Engineer: The target is a HEAT repeat domain-containing protein from Nonomuraea rubra.

Target sequence: MISGRFAAVAPSAPSFDEACESIAREPGAIRSIFPAAARRWGGGPSLFEGWGVEDVTRVLLVAALPLTGDDLAAEVEALYRAGGADEKRAVLLALALLGDELGDRALALVLDALGTDEPHLVTAALGAYAARWLPPGADPRARPPCPPAGTAPGFDDDRRP

Starting minibinder: MLSDSVERALLEAMLEDVETRIEFLESILRNPDDYSEDFIELVRESIRQNRKAAKELRRARRQ

Backbone model:
Amino acid sequence: MISGRFAAVAPSAPSFDEACESIAREPGAIRSIFPAAARRWGGGPSLFEGWGVEDVTRVLLVAALPLTGDDLAAEVEALYRAGGADEKRAVLLALALLGDELGDRALALVLDALGTDEPHLVTAALGAYAARWLPPGADPRARPPCPPAGTAPGFDDDRRP
Amino acid sequence: MLSDSVERALLEAMLEDVETRIEFLESILRNPDDYSEDFIELVRESIRQNRKAAKELRRARRQ
């Protein structure tokens, strides 16, 4: 199990270790485990402001996936699209932890979240993954930046002049 | 059970993400007129929350 420091971050239970091992053996197991995480391991405020215990738990479940590249992207997309707001938020928070093999493959999920009226999804989307992969000017929340002279206008966007 | 080095690596990754998120959100505040007022208010609250999270992650790393 995780050390005392990580006990404040992750569930300190044999059932959580067993769930992570199941996901490592059979990635599809995450599809039933991930939605049930708050029920199985609790919810509510964590040690980290703005993060629920269930956010941390779900992020760690995603991190247990033994997948890379297109397979990883397909699985995180499936969790995102099937999930409610809490699950979507957890997927968005996990993106930064999945390493460079994901690349820009999950950018569509960031863009989807940024297009919602859900503050917790919007803020979750604006993390290290978006900082790395979201091109300047692609953020649907932003008005167009003031371009260097001669740049074609982004006329179809409602951005600052 | 995770080893101490794996647990430390996970804690470091979470801290790095939170610190990068703060920098990204602060860059939005450098040009607040580029965004709606409601969005800027959301960004400010998110910065406060993430700064507190970073303090707790640094404290946990120190232990």

Analyst: All the structures and binding effects here, however plausible, are predictions rather than measurements.

Engineer: Is binding impaired by R8K in the binder?

Analyst: No, it's predicted to be preserved. In the binder's first helix, neither Arg8 nor the similarly charged lysine keeps a lasting contact with the target. The starting design remains the running best.

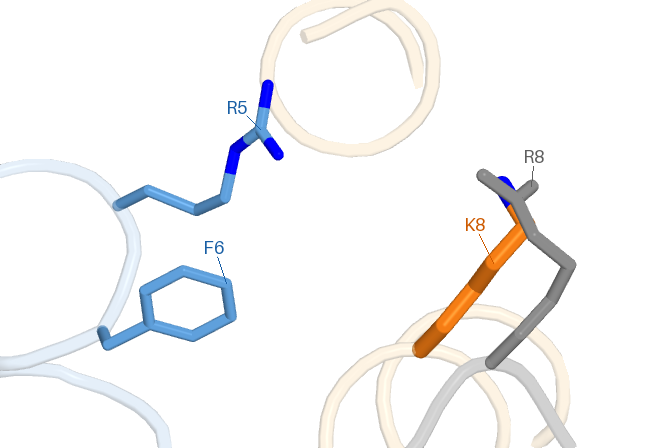
R8K near target Arg5 and Phe6, with the old side chain gray, the new one orange and target residues blue. These views use one predicted model apiece and draw its polar contacts as dashes; a bond that most other predictions lack is treated as absent in the text.

Engineer: Is it true that E56Q would leave binding unaffected?

Analyst: No, predicted binding would rise. Glu56, in the binder's second helix, rests against target Phe48. Glutamine keeps that contact and adds hydrogen bonds to the backbone of target Leu47 and Glu49, probably because its amide can donate to carbonyls, which a carboxylate cannot. This mutant becomes the running best.

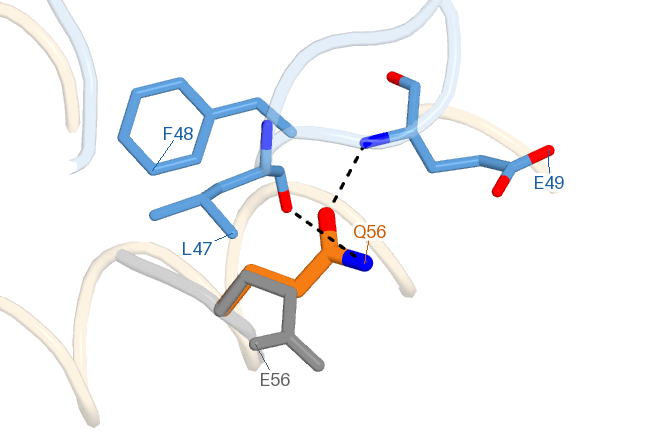
E56Q with target Leu47, Phe48 and Glu49.

Engineer: Does L25P+Y35L+L57I raise, lower or preserve binding?

Analyst: It lowers predicted binding sharply, and the binder shifts. In the binder's loop, Tyr35 lies against target Arg141 and Ala142, and its backbone bonds to target Arg143; leucine loses all of this. Binder Pro25 and Ile57 still meet target Leu126 and Phe48, respectively, though proline may distort the first helix. The blame can't be apportioned, and none is kept.

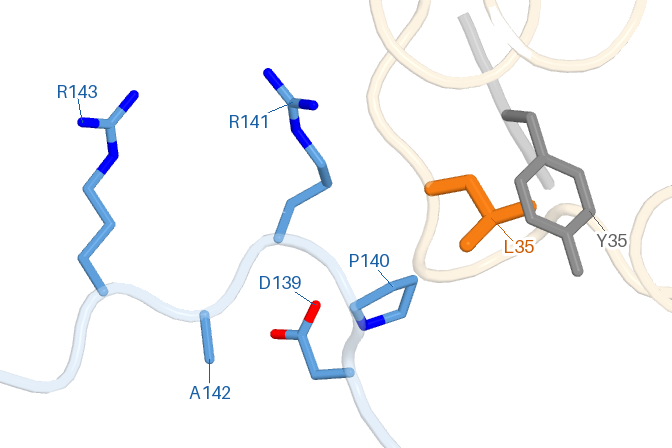
Y35L beside the target stretch from Asp139 to Arg143.

Engineer: Is binding impaired by E7R+D17K?

Analyst: Yes, severely in the prediction, which can't place this mutant reliably. In the running best's first helix, Glu7 hydrogen-bonds to target Ser3 and Arg5, while Asp17 touches target Ala96 and bonds to the backbone of target Ala128. Reversing the charges may disrupt these interactions, but neither mutation is isolated. Both are dropped.

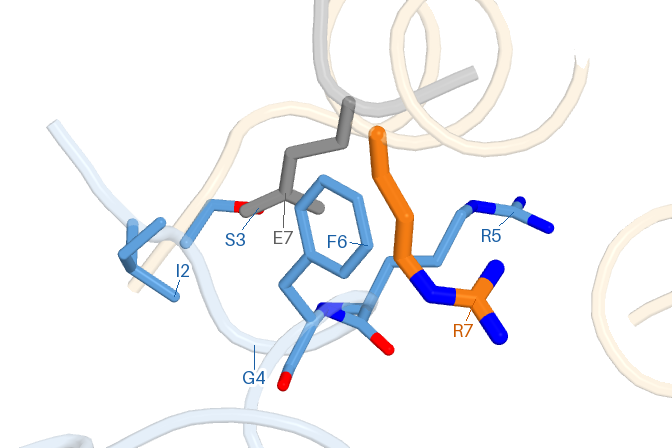
E7R laid onto the earlier design's pose, with target Ile2 through Phe6.

Engineer: Would F24L+D34R+S36D leave binding unaffected?

Analyst: No, binding is expected to rise. In the binder's first helix, Leu24 keeps phenylalanine's contacts with target Leu126 and Ala131, giving up Ala130. In the binder's loop, Arg34 retains the backbone pairing with target Arg143 and adds a hydrogen bond to that residue's backbone, while Asp36, like serine, only grazes it. Binder Tyr35 also gains a bond to target Asp139. A better-secured loop may explain the gain, though no single mutation can be credited. All three enter the running best.

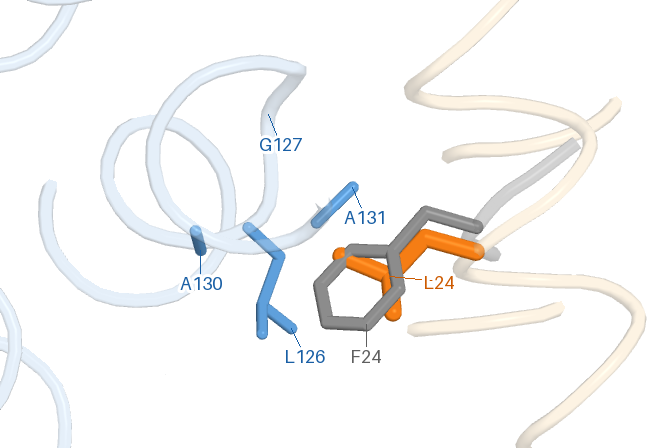
F24L with target Leu126, Gly127, Ala130 and Ala131.

Engineer: Tell me whether L24H raises, lowers or preserves binding.

Analyst: It's predicted to lower it. Histidine only brushes target Leu126 and Ala131, nonpolar residues that probably suit leucine or phenylalanine better than a polar ring. Hydrogen bonds from binder Arg21 to target Leu126 and binder Tyr35 to target Asp139 also vanish, although some packing appears elsewhere. The binder keeps Leu24.

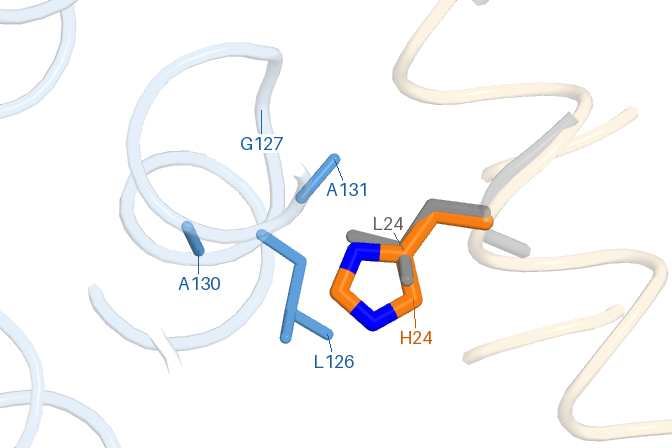
L24H with target Leu126, Gly127, Ala130 and Ala131.

Engineer: Is binding impaired by E7L+V43M?

Analyst: Not at all; it's predicted to be enhanced. In the running best, neither Glu7 nor Val43 now touches the target consistently. Binder Leu7 settles against target Ile2, Phe6 and Leu60, and the longer Met43 reaches from the second helix to target Leu126. Both plausibly bury more hydrophobic surface, though their shares are unknown. This mutant is the new running best.

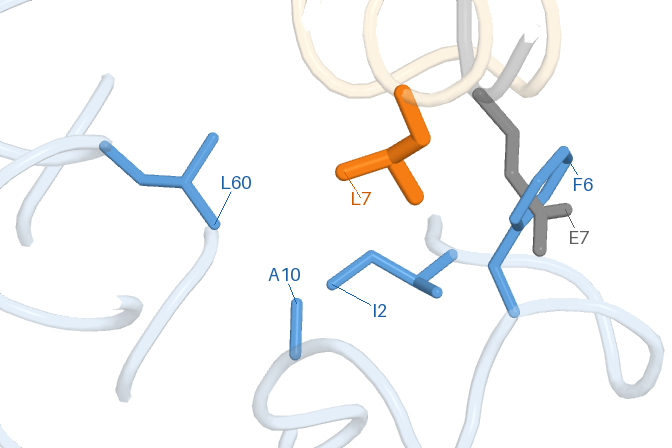
E7L with target Ile2, Phe6, Ala10 and Leu60.

Engineer: Is it true that F39H+Q49S would leave binding unaffected?

Analyst: No, computed binding would drop. In the binder's second helix, Phe39 sits against target Val122, Leu126 and Arg141. Histidine hydrogen-bonds to that arginine and reaches target Asp117 and Pro119, but leaves the leucine. Binder Ser49 hardly reaches target Glu49, which glutamine touched, and the binder's loop loses backbone bonds to target Arg143. The new contacts apparently don't compensate, so neither mutation stays.

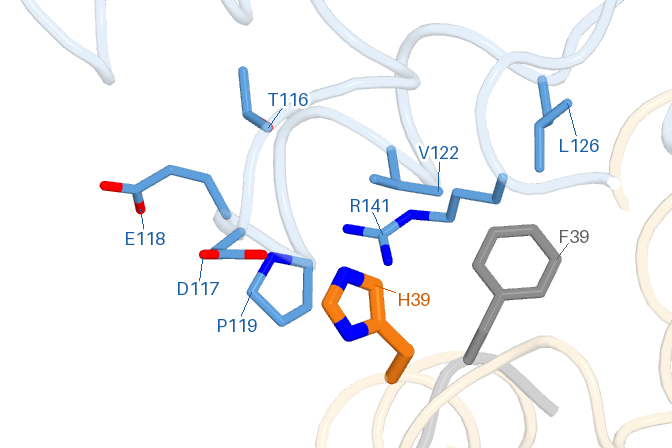
F39H with target Asp117, Pro119, Val122, Leu126 and Arg141.

Engineer: Does R21F+L42W raise, lower or preserve binding?

Analyst: It greatly lowers modelled binding. Arg21, in the binder's first helix, hydrogen-bonds to the backbone of target Thr123 and Leu126; phenylalanine touches both but can't make those bonds. Binder Leu42 fits against target Pro119, Val122 and Thr123, whereas tryptophan, perhaps too bulky, finds no stable contact. The binder moves, and either mutation could be responsible. Both are discarded.

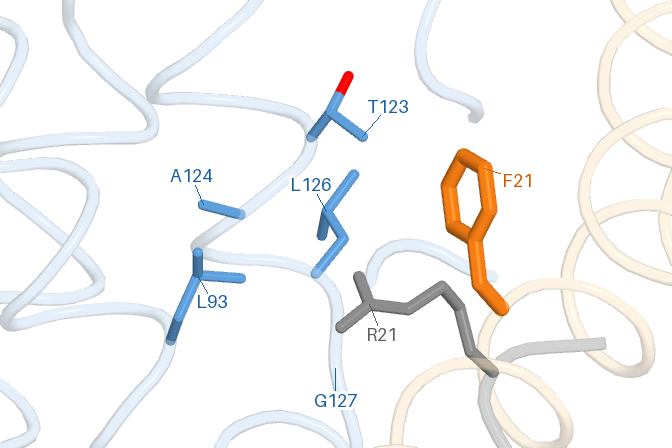
R21F with target Thr123, Ala124, Leu126 and Gly127.

Engineer: Is binding impaired by R21Q?

Analyst: Yes, it's predicted to be impaired. Glutamine still lies against target Leu126 and Gly127, but here lacks arginine's hydrogen bonds to the target backbone. Arginine's reach and charged tip, rich in donors, probably suit these carbonyls better. The binder keeps Arg21.

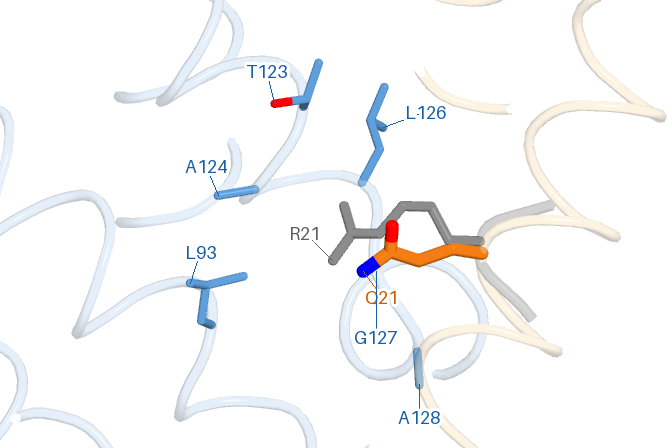
R21Q with target Thr123, Leu126, Gly127 and Ala128.

Engineer: Would A13V+T20A+R21Q leave binding unaffected?

Analyst: No, predicted binding would drop steeply. Along the binder's first helix, Val13 keeps target Leu97 and adds Ala96, while Ala20 meets target Ala128 as threonine did. Binder Gln21 does bond to the backbone of target Thr123 and Leu126 this time, so those bonds alone don't ensure a good outcome. Binder Leu11 loses target Val9, and binder Gln56 its bond to target Leu47, but the contacts don't explain so large a fall. The running best stands.

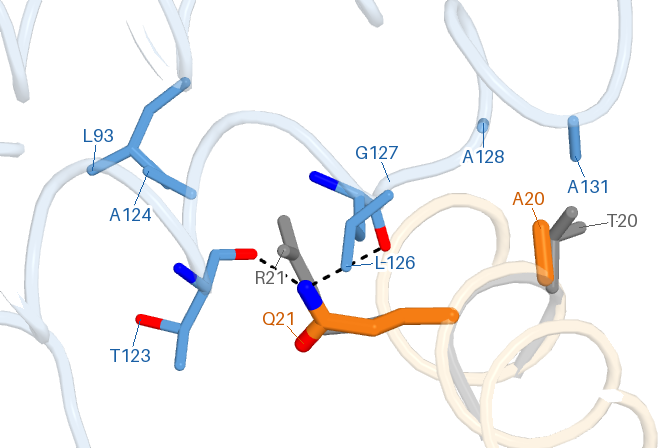
R21Q and T20A with target Thr123, Leu126, Gly127 and Ala128.

Engineer: Tell me whether L10G+Y35K raises, lowers or preserves binding.

Analyst: It lowers it in the prediction. Binder Leu10 leans on target Leu60; glycine merely skims target Leu97 and may loosen the first helix. Binder Lys35 loses tyrosine's hold on target Arg141 through Arg143, as leucine did. The binder changes position, and with the two effects entangled, neither takes sole blame. Neither is carried forward.

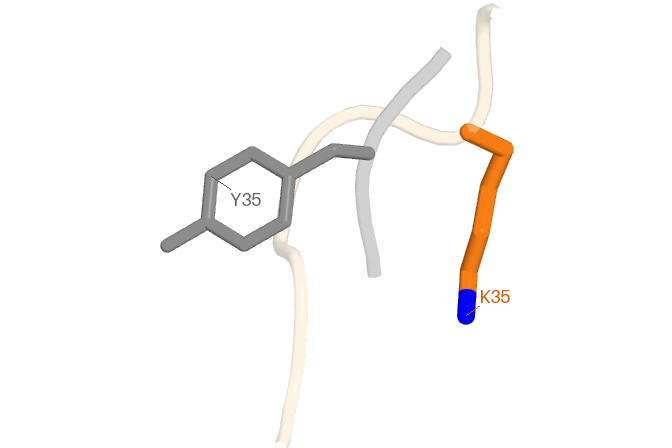
Y35K with the old binder laid onto the new pose and no target residue near enough to draw.

Engineer: Is binding impaired by M1G?

Analyst: No, it's expected to be preserved. The binder's Met1 only grazes target Ala24 and Ala64, so there seems little to lose. Glycine pairs its backbone with that of target Met1, while contacts with target Phe16 and Val9 lapse elsewhere. The running best is unchanged.

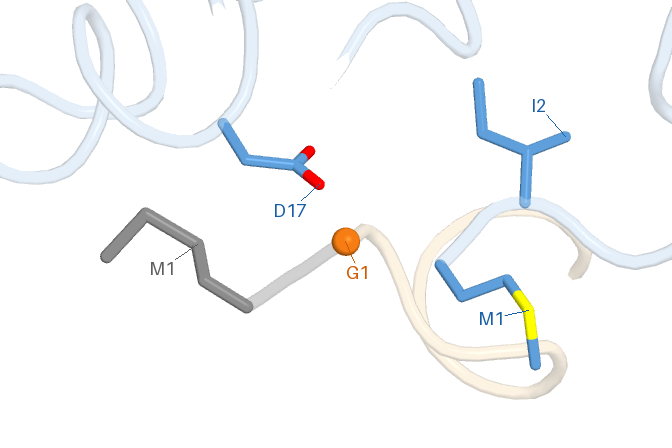
M1G with target Met1, Ile2 and Asp17, the old binder laid onto the new pose.

Engineer: Is it true that M1G+F39H+L57F would leave binding unaffected?

Analyst: No, modelled binding would drop. Binder Gly1 scarcely meets the target, and binder Phe57 keeps target Phe48 while adding Trp51. Binder His39 again gains a bond to target Arg141 but loses target Leu126, and the first helix's packing rearranges. Since M1G alone is neutral and both mutants with F39H fare worse, histidine is a suspect, though it isn't isolated. None is kept.

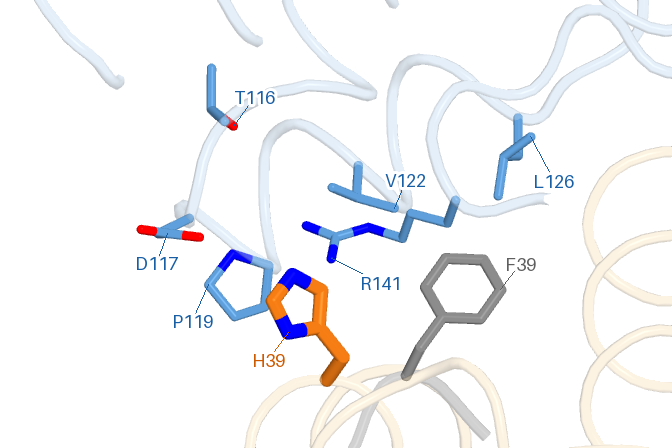
F39H with target Asp117, Pro119, Val122, Leu126 and Arg141.

Engineer: Does D4R raise, lower or preserve binding?

Analyst: It preserves predicted binding. Early in the binder's first helix, Asp4 hydrogen-bonds to target Ser3 and touches target Phe6. Arginine does neither, while a salt bridge appears between binder Asp36 and target Arg143. The old contacts may be dispensable, or their loss offset. The mutation isn't adopted.

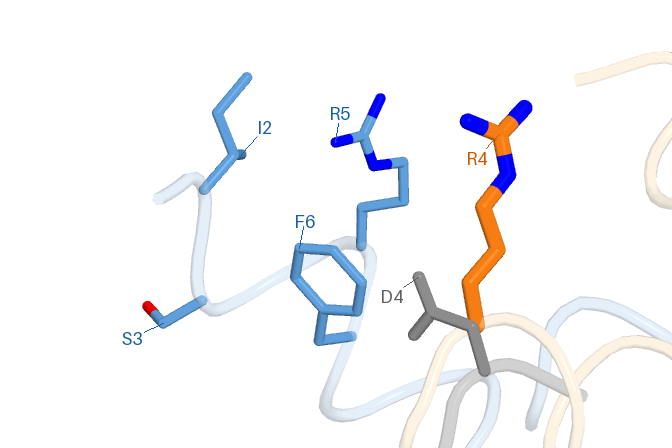
D4R with target Ile2, Ser3, Arg5 and Phe6.

Engineer: Is binding impaired by R21L+Y35M?

Analyst: Yes, the predicted loss is large, with no dependable pose from which to read new contacts. Leucine's side chain can't donate binder Arg21's hydrogen bonds, and methionine lacks the ring of binder Tyr35, which lies by target Arg141 and Ala142. Weakening both sites may be too much. The running best stays.

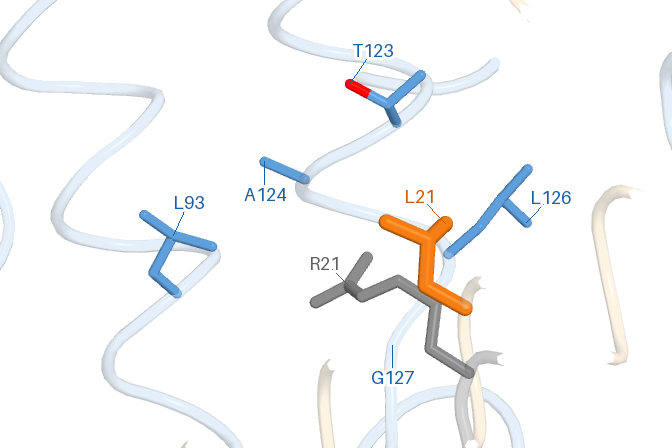
R21L with target Thr123, Ala124, Leu126 and Gly127.

Engineer: Would M14F+D17W leave binding unaffected?

Analyst: No, computed binding would fall sharply, and the binder's placement becomes uncertain. Its flexible Met14 ordinarily fits against target Phe48 and Trp51, and its short Asp17 against target Ala96 and Ala128. Rigid aromatic rings may not fit there, and aspartate's hydrogen bond would probably go too. Both mutations are rejected.

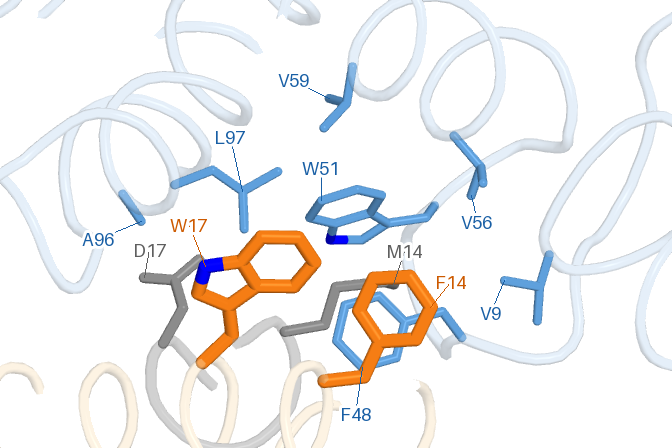
D17W and M14F with target Phe48, Trp51, Ala96 and Leu97.

Engineer: Does L11W raise, lower or preserve binding?

Analyst: It lowers predicted binding greatly. Leu11, in the binder's first helix, nestles among target Phe6, Val9 and Phe48. Tryptophan touches only target Ile2 and Phe6, and binder Ala60 also loses target Phe48. The ring is probably too large for this spot. Binder Arg8 no longer sits near the like-charged target Arg5, but that doesn't rescue the mutant, so leucine stays.

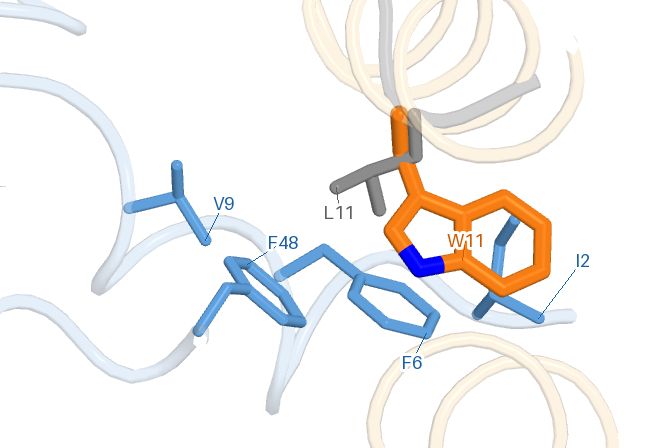
L11W with target Ile2, Phe6, Val9 and Phe48.

Engineer: Which design is best overall?

Analyst: The one carrying E7L+F24L+D34R+S36D+V43M+E56Q. It is predicted to bind far better than the start, with a confidently modelled interface.

Its sequence: MLSDSVLRALLEAMLEDVETRIELLESILRNPDRYDEDFIELMRESIRQNRKAAKQLRRARRQ

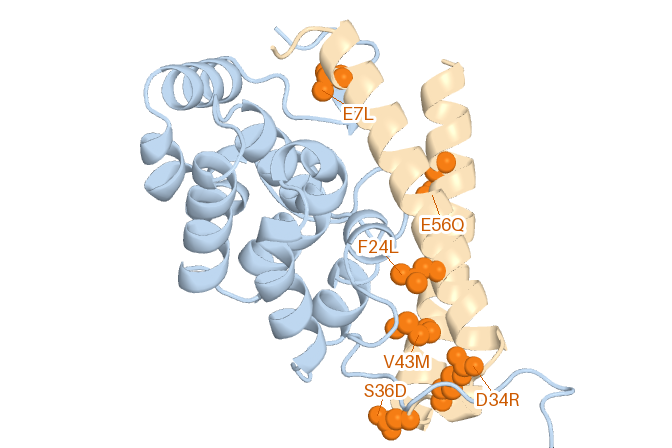
The final complex, with the target pale blue, the binder pale orange and side chains that differ from the start as orange spheres.

Engineer: What does this target want from a binder?

Analyst: The predictions favor medium-sized hydrophobic side chains along the binder's first helix: Leu7, Leu10, Leu11 and Met14 cover the patch formed by target Phe6, Val9, Phe48, Trp51 and Leu60. They also favor nonpolar company for target Leu126, supplied by binder Leu24, Phe39 and Met43, with binder Leu42 nearby.

The favored polar groups mostly engage the target's backbone: binder Asp17 at target Ala128, binder Arg21 at target Thr123 and Leu126, and binder Gln56 at target Leu47 and Glu49. The binder's loop, with Arg34 and an aromatic Tyr35, holds target Arg141 through Arg143.

The evidence is cleanest at binder positions 11, 21, 24 and 56, where single mutations change the outcome; the other preferences are inferred from combined mutations. Positions 1, 4 and 8 tolerate the changes tried. The predictions argue against tryptophan at 11, histidine at 24 and replacing Arg21. Less directly, they discourage histidine at 39, bulky rings at 14, 17 or 42, lysine at 17, losing Tyr35, and proline or glycine within the first helix.